# Mutations in a minibinder against biotin carboxyl carrier protein

The target was the biotin carboxyl carrier protein of acetyl-CoA carboxylase from Bacillota.

Target sequence: MDLDAIIRLMERAEQSAFSKIEVQQGDLRILLERGAVVVAAPVAAPQQQSKPAETTQPDDKDAVRSPISGVFYLAKEPSAAPFVQVGSKVSKGDTLCIIEAMKTMNEIRAPRNGVITAILATDAATLTAGDPLFLLSEGN

Starting binder: GPPPPPGYLSQKEVDKIIKEIDKAERILKKYQKPGRTYLLYSQVGDIPIFFKYESPEARRKNQ

Predicted starting complex, target first:
């Protein structure tokens, strides 16, 4: 284990907006977790900064969006296992979630094979038509 | 035979993971809405990375 590399990872994770980052390598699970921190930073001055990233950007084509307004559910019923989780490998046509509207349950299905790389909606929360629900991209 | 597997999280692997954190923050910035929790996933080779963002509003609902 390279301690210097781990310290670099911890420092980057600490400066991120995420409350939890988990890295799994073989038998090792590294959990970088902060308390629920309100972003109550002092007024930040602009600073010189290195380029934040390469030209790679998230692709809007990967977004699975709700066709209707309603309530978002990741499971068929409250006690059931979710249809998918982040990291789930799905096939075209697999049920990803349900949108309840007007007492009708509407299944949202995967438009293609791929991996769920993000869940952008909160279970049991109200959403609007066009809201992004998932990012789906081909797995490696 | 090939050499034994290297130790966990080499400098090269961490460089790639940091890039995935950068990408995950861009996704968060693009799709972020108040009161939401986001779960993101990324992978560097065979190393899965899981992210959780919880907005302050979502945390207050749990009081």
């Amino acid at each position: 284990m390279d301690l210097d590399a781990i310290i670099r990872l911890m420092e980057r994770a600490e400066q991120s907006a995420f409350s939890k980052i988990e890295v799994q390598q073989g038998d090792l699970r590294i959990l970088l977790e902060r308390g629920a921190v309100v972003v109550a930073a002092p007024v930040a001055a602009p600073q010189q900064q290195s380029k934040p990233a390469e030209t790679t950007q998230p692709d809007d084509k990967d977004a699975v969006r709700s066709p209707i307004s309603g309530v978002f559910y990741l499971a068929k019923e409250p006690s059931a296992a979710p249809f998918v989780q982040v990291g789930s490998k799905v096939s075209k046509g697999d049920t990803l979630c349900i949108i309840e509207a007007m007492k009708t349950m509407n299944e949202i299905r995967a438009p293609r094979n791929g991996v769920i790389t993000a869940i952008l909606a909160t279970d049991a929360a109200t959403l609007t038509a066009g809201d992004p629900l998932f990012l789906l991209s081909e797995g490696n | 035979g090939p050499p034994p597997p290297p130790g966990y999280l080499s400098q090269k692997e961490v460089d790639k993971i940091i890039k995935e954190i950068d990408k995950a923050e861009r996704i968060l910035k693009k799709y972020q809405k108040p009161g939401r929790t986001y779960l993101l996933y990324s992978q560097v080779g065979d190393i899965p990375i899981f992210f959780k963002y919880e907005s302050p509003e979502a945390r207050r609902k749990n009081q």

All structures and outcomes were computational predictions, with nothing measured in the laboratory.

1. The first mutant carried Tyr41→Gln + Ile49→Arg. In the starting binder, Tyr41 lay against target Val86, Gly87, Val115 and Thr117, and Ile49 against target Val23. Predicted binding was reduced, so the starting design remained the parent. No reliable pose emerged, but polar side chains may have suited these largely nonpolar sites poorly.

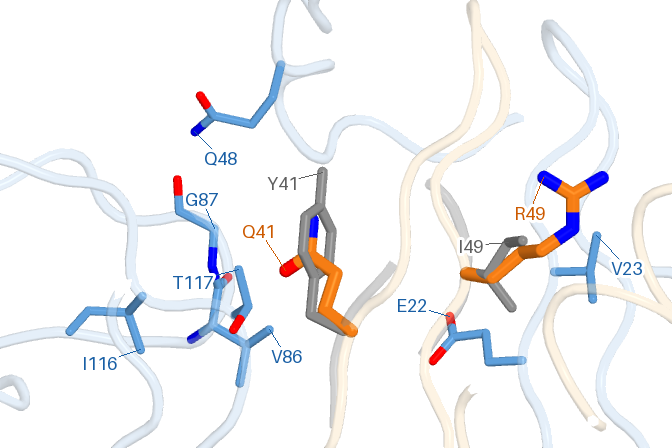
Tyr41→Gln + Ile49→Arg near target Val23, Val86 and Thr117, with old side chains gray, new ones orange and target residues blue. Here and below, any dashes link polar atoms that lie close in one sampled model; the text follows the consensus of the predictions, so the two can differ.

2. Pro48→Phe + Phe50→Trp altered the binder's second strand, where the old residues paired through the backbone with target Gln24 and Glu22, respectively. Predicted binding improved, and this mutant became the parent. The pairing persisted, and Trp50 reached target Gln24 in place of Val86. Removing proline may have regularized the strand, although the larger rings could also have helped.

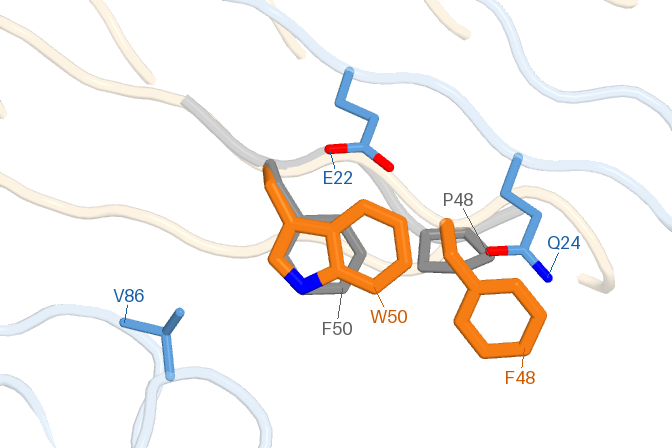
Pro48→Phe + Phe50→Trp beside target Glu22, Gln24 and Val86.

3. Tyr31→His + Tyr38→Phe + Lys52→Gln came next. Both tyrosines touched target Leu120, with Tyr31 also reaching Pro132 and Leu135, while the Lys52 backbone bonded to target Ser19 and Lys20. The mutant showed reduced predicted binding. Gln52 kept those bonds, but His31 had no stable partner, Phe38 left Leu120 and the binder shifted. Its first strand lost pairing with target Thr117 and Ile119, suggesting that one or both tyrosines had helped position it.

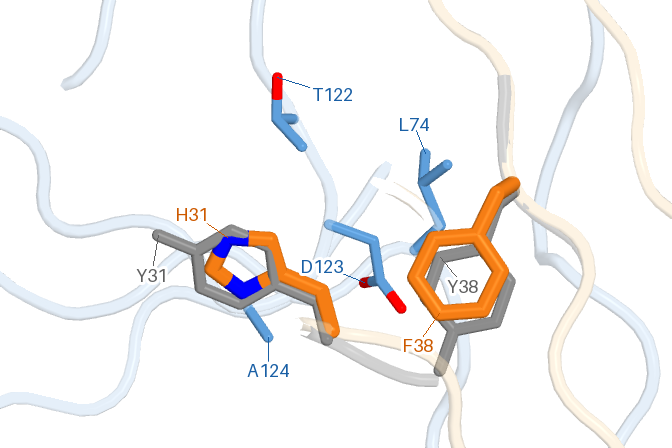
Tyr31→His + Tyr38→Phe near target Thr122 and Asp123, with the old binder superposed on the new pose.

4. Ile17→Phe + Tyr31→Arg changed the first helix, where Ile17 met target Leu9 and Val23, and Tyr31 covered target Leu120, Pro132 and Leu135. Predicted binding was greatly reduced. Phe17 retained both neighbours, whereas Arg31 made no lasting contact and the pose moved again. The hydrophobic patch probably suited tyrosine better than histidine or arginine, though crowding by Phe17 remained possible.

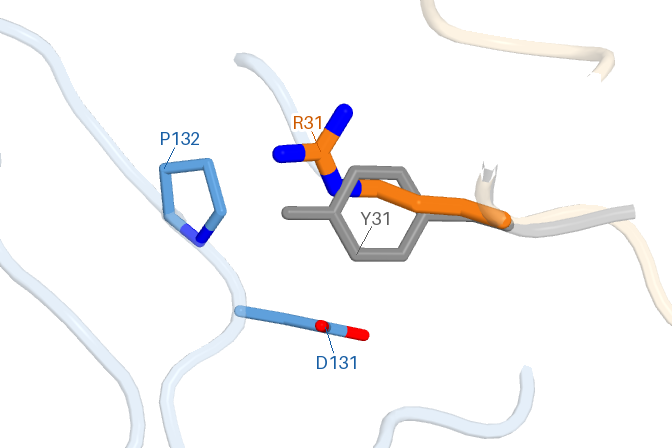
Tyr31→Arg near target Asp131 and Pro132, with the old binder overlaid on the new pose.

5. Before Gln11→Phe + Ile18→Glu + Ile47→Ser, binder Gln11 touched target Ala5 and hydrogen-bonded to Arg8, while the isoleucines rested on target Arg12 and Gln25, respectively. These mutations reduced predicted binding. Phe11 lay along the target helix and Glu18 formed a salt bridge with Arg8, but Ser47 only grazed Gln25, and binder Asp46 lost its bond there. The new salt bridge apparently could not offset the losses.

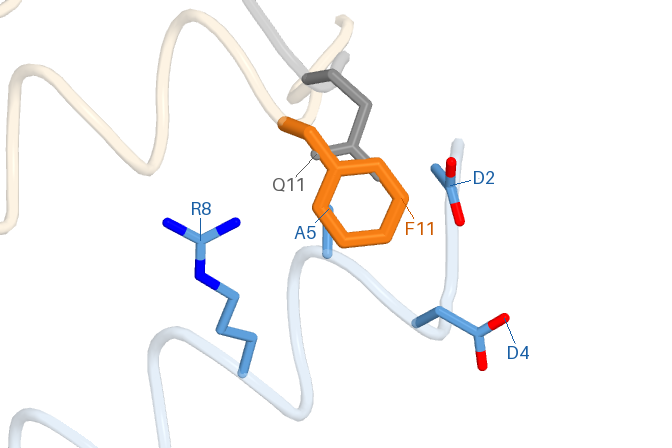
Gln11→Phe beside target Asp4, Ala5 and Arg8.

6. Asp15→Glu + Phe48→Val + Tyr53→Leu involved a salt bridge to target Arg8, a ring against target Gln24 and another against target Ala17 and Phe18. Predicted binding was reduced. Glu15 and Leu53 kept their partners, but Val48 held Gln24 only through the backbone, and binder Leu39 lost its pairing with target Ile119. The smaller side chains may have covered the surface less well.

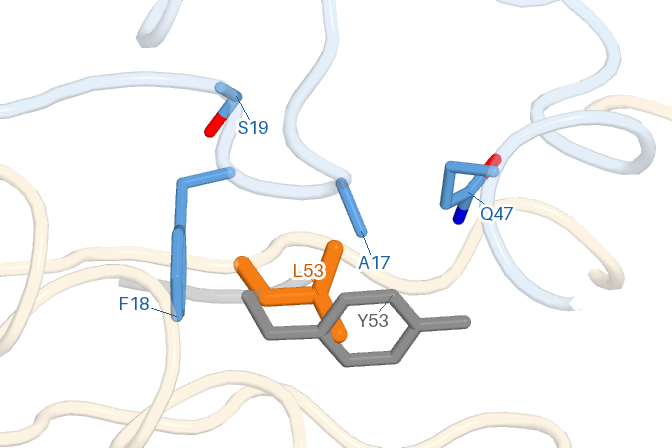
Tyr53→Leu next to target Ala17, Phe18 and Ser19.

7. Glu13→Asp + Asp22→Ser + Tyr41→Leu replaced residues that, respectively, brushed target Gln25, formed a salt bridge with Arg12, and covered Val86, Gly87 and Thr117. The result was reduced predicted binding. Asp13 hydrogen-bonded to Gln25, but Ser22 offered Arg12 only a hydrogen bond, and the Leu41 side chain reached only Val86. Loss of the charge, the broad ring or both was the likely cost.

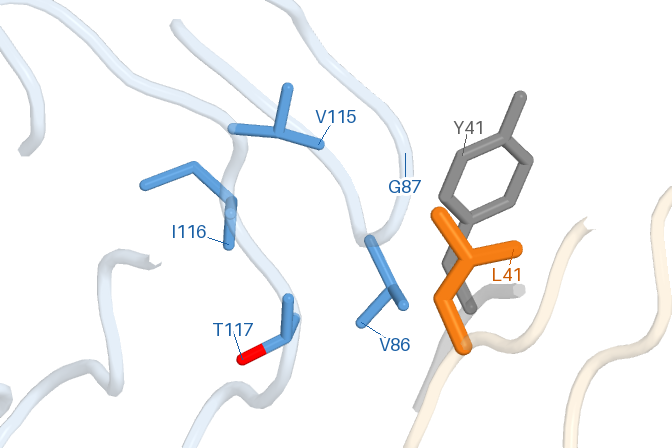
Tyr41→Leu with target Val86, Gly87 and Thr117.

8. In Glu13→Met + Ile21→His, the old glutamate skimmed target Gln25, and the isoleucine sat against Arg12 and the target's own Ile21. Predicted binding was reduced. Met13 contacted target Gln25 and Leu28, and His21 hydrogen-bonded to target Ser16, but binder Glu25 lost its salt bridge to Arg12. The polar ring may have disturbed a site better filled by isoleucine.

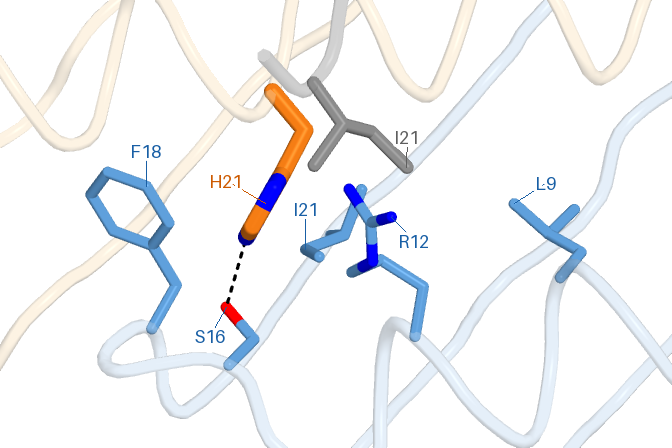
Ile21→His among target Arg12, Ser16, Phe18 and Ile21.

9. Ile49→Met + Glu54→Ala + Arg59→Met affected lightly engaged positions: Ile49 now only grazed target residues 21–23, Glu54 brushed target Ser19, and Arg59 had no consistent partner. Predicted binding was essentially unchanged, and the parent was retained. Met49 settled against target Val23 while the others stayed peripheral, consistent with a tolerated hydrophobic exchange.

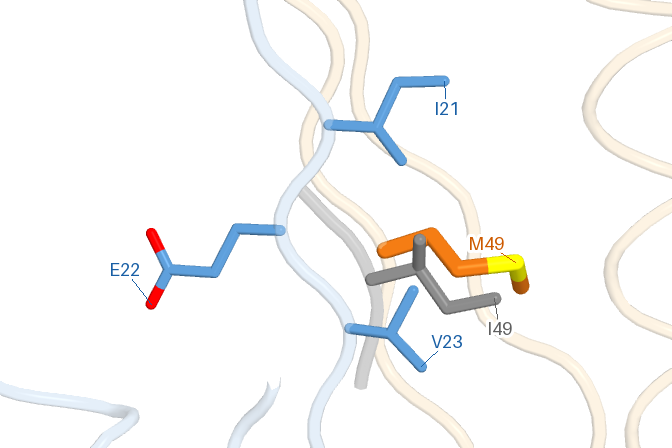
Ile49→Met opposite target Ile21, Glu22 and Val23.

10. The next mutant was Arg36→Gly + Thr37→Val + Phe51→Tyr. Arg36 had formed a salt bridge with target Asp131, the Thr37 backbone had bonded to target Thr122, and Phe51 had touched target Phe18 and Ile21. Predicted binding improved, and all three mutations were carried forward. Tyr51 kept the same neighbours, while Gly36 and Val37 made only marginal contact, so the contacts did not explain the gain.

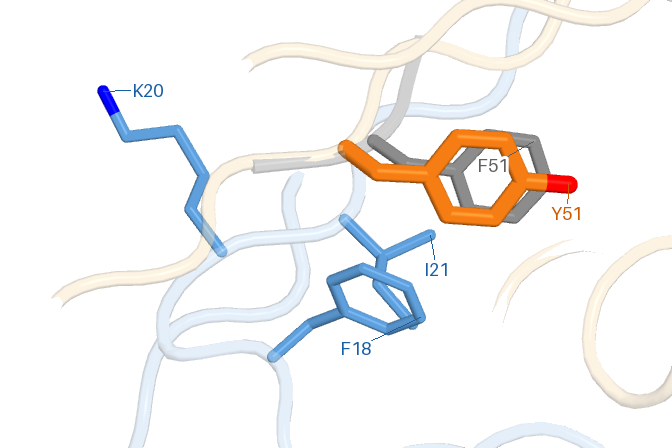
Phe51→Tyr beside target Phe18, Lys20 and Ile21.

11. Leu9→Ala + Leu28→Met + Tyr51→Gln changed two hydrophobic regions. Binder Leu9 nestled among target Ile6, Leu28 and Ile30, while binder Leu28 and Tyr51 both met target Phe18. Predicted binding was sharply reduced. Ala9 reached only Ile6, whereas Met28 and Gln51 kept their partners. Shortening the loop leucine and placing an amide against Phe18 could each have weakened hydrophobic packing.

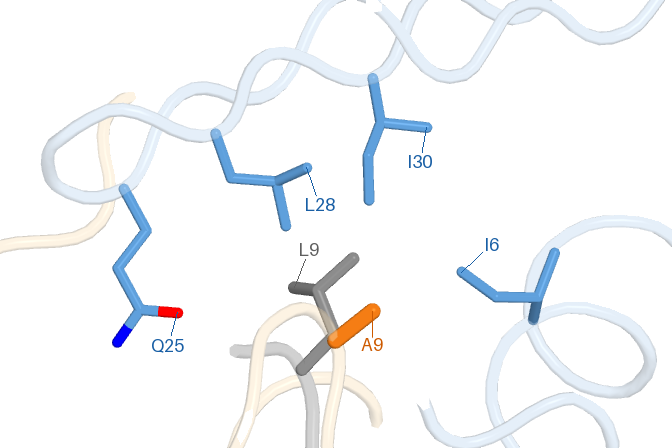
Leu9→Ala with target Ile6, Gln25, Leu28 and Ile30.

12. Leu39→Tyr + Leu40→Phe + Lys52→Phe spanned both binder strands. The leucines touched target Val86 and Phe18, respectively, and Lys52 held target Ser19 and Lys20 through backbone bonds. With improved predicted binding, this mutant became the parent. On the target, Tyr39 added packing against Ile119, Phe40 against Ala118 and Leu120, and Phe52 against Ser19 and Lys20. Together the rings probably buried more surface while preserving strand pairing.

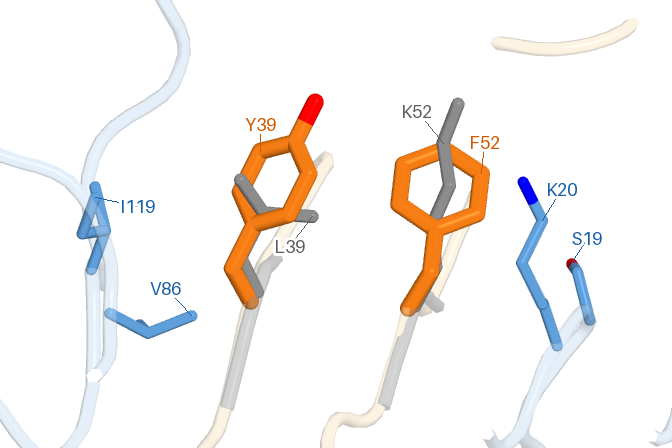
Leu39→Tyr + Lys52→Phe alongside target Ser19, Lys20, Val86 and Ile119.

13. Gln11→Asp + Glu13→Asp lay at the start of the first helix, where Gln11 contacted target Ala5 and Arg8, and Glu13 scarcely reached target Gln25. The pair improved predicted binding and was kept. Asp11 formed a salt bridge with Arg8, despite the like charge of nearby target Asp2, and Asp13 hydrogen-bonded to Gln25. Binder Glu20 also engaged target Gln57. Better polar pairing probably helped, though neither mutation was tested alone.

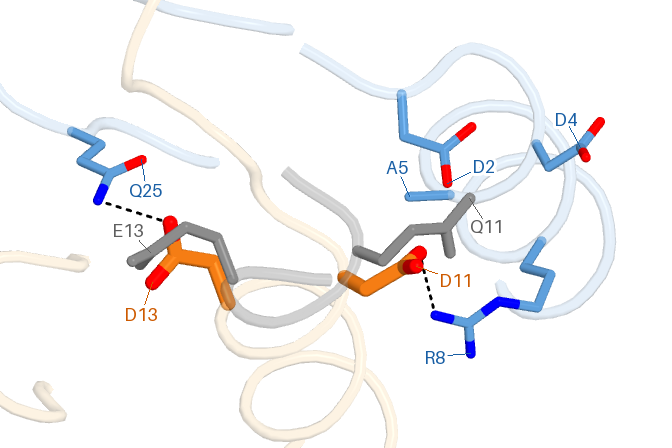
Gln11→Asp + Glu13→Asp near target Asp2, Arg8 and Gln25.

14. Before Pro5→Arg + Glu20→Gln + Trp50→Lys, the proline had no regular contact, Glu20 bonded to target Gln57, and Trp50 covered target Glu22 and Gln24. Predicted binding stayed about the same, so the parent stood. Arg5 brushed target Asp27, Gln20 retained the hydrogen bond, and Lys50 kept only backbone pairing. The tryptophan ring therefore seemed dispensable in this combination.

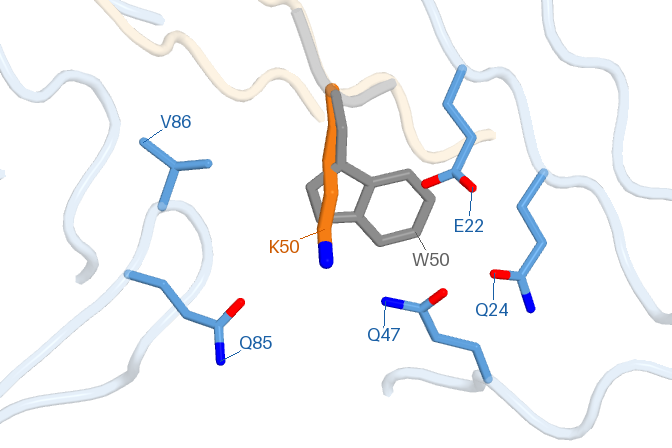
Trp50→Lys near target Glu22, Gln24 and Val86.

15. Lys33→Gly + Phe52→Leu replaced a loop lysine paired with target Asp131 and the ring over target Ser19 and Lys20. A large reduction in predicted binding followed. Gly33 lost the salt bridge, while Leu52 kept its backbone bonds but packed only against Lys20. With binder Arg36 already gone, leaving Asp131 unpaired may have mattered, as may a looser loop or the missing ring.

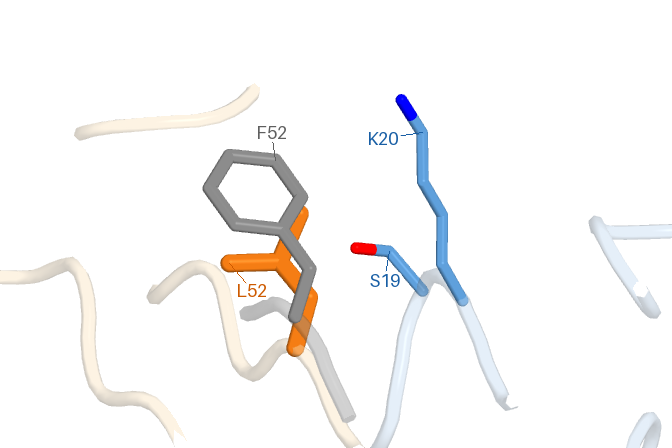
Phe52→Leu beside target Ser19 and Lys20.

16. Tyr8→Asp + Leu28→Met + Ile49→Lys altered a loop tyrosine lying on target Gln25, Gly26 and Leu28, a helix leucine on target Phe18, and an isoleucine skimming target residues 21–23. Predicted binding was strongly reduced. Asp8 traded packing for hydrogen bonds to target Met1 and Gln25, Met28 left Phe18, and Lys49 lay against target Val23. Charges beside nonpolar surfaces were a plausible cause, although Leu28→Met, shared with mutant 11, could also have contributed.

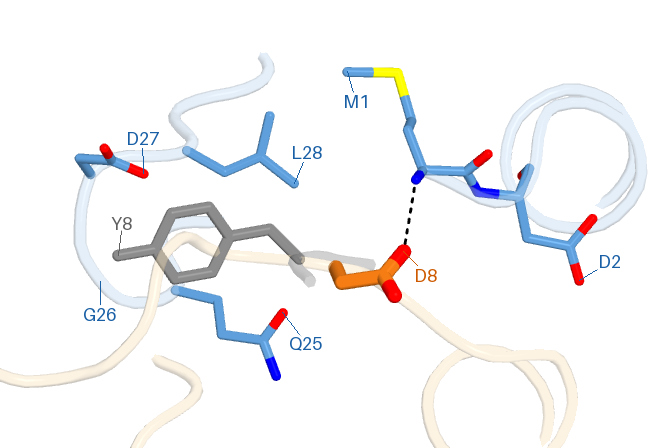
Tyr8→Asp among target Met1, Gln25, Gly26 and Leu28.

The best design overall was mutant 13, whose predicted binding was greatly improved over the start. It carried Gln11→Asp + Glu13→Asp + Arg36→Gly + Thr37→Val + Leu39→Tyr + Leu40→Phe + Pro48→Phe + Phe50→Trp + Phe51→Tyr + Lys52→Phe.

Final binder: GPPPPPGYLSDKDVDKIIKEIDKAERILKKYQKPGGVYYFYSQVGDIFIWYFYESPEARRKNQ

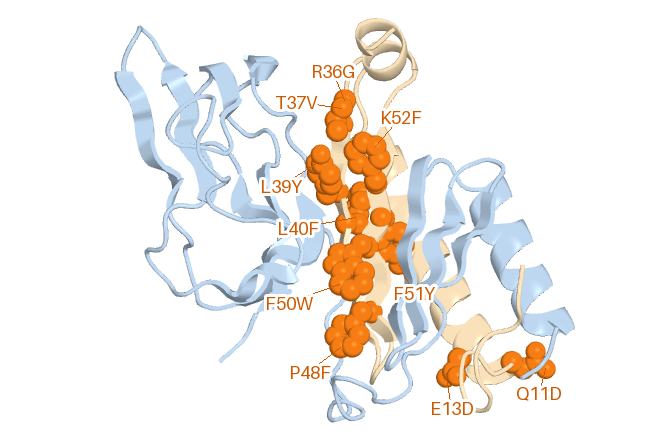
The final complex, with the target pale blue, the binder pale orange and side chains differing from the start as orange spheres.

Overall, the predictions favored a binder whose strands paired with target residues 19–24 and 117–119 and bore aromatic side chains at positions 39–41, 48 and 51–53. They also favored Tyr31 against target Leu120 and Pro132, large side chains at binder positions 8 and 9 over target Ile6, Leu28 and Ile30, and aliphatic residues at binder positions 21 and 28. The preferred charges were acids at 11, 15, 22 and 25, facing target Arg8 and Arg12, and Lys33 opposite target Asp131. Binder positions 5, 50, 54 and 59 appeared more permissive. Mutants that shrank the main hydrophobic contacts, replaced Tyr31 or Tyr41, or put a positive charge at 49 were disfavored. Because mutations always came in groups, each single-position preference remained an inference.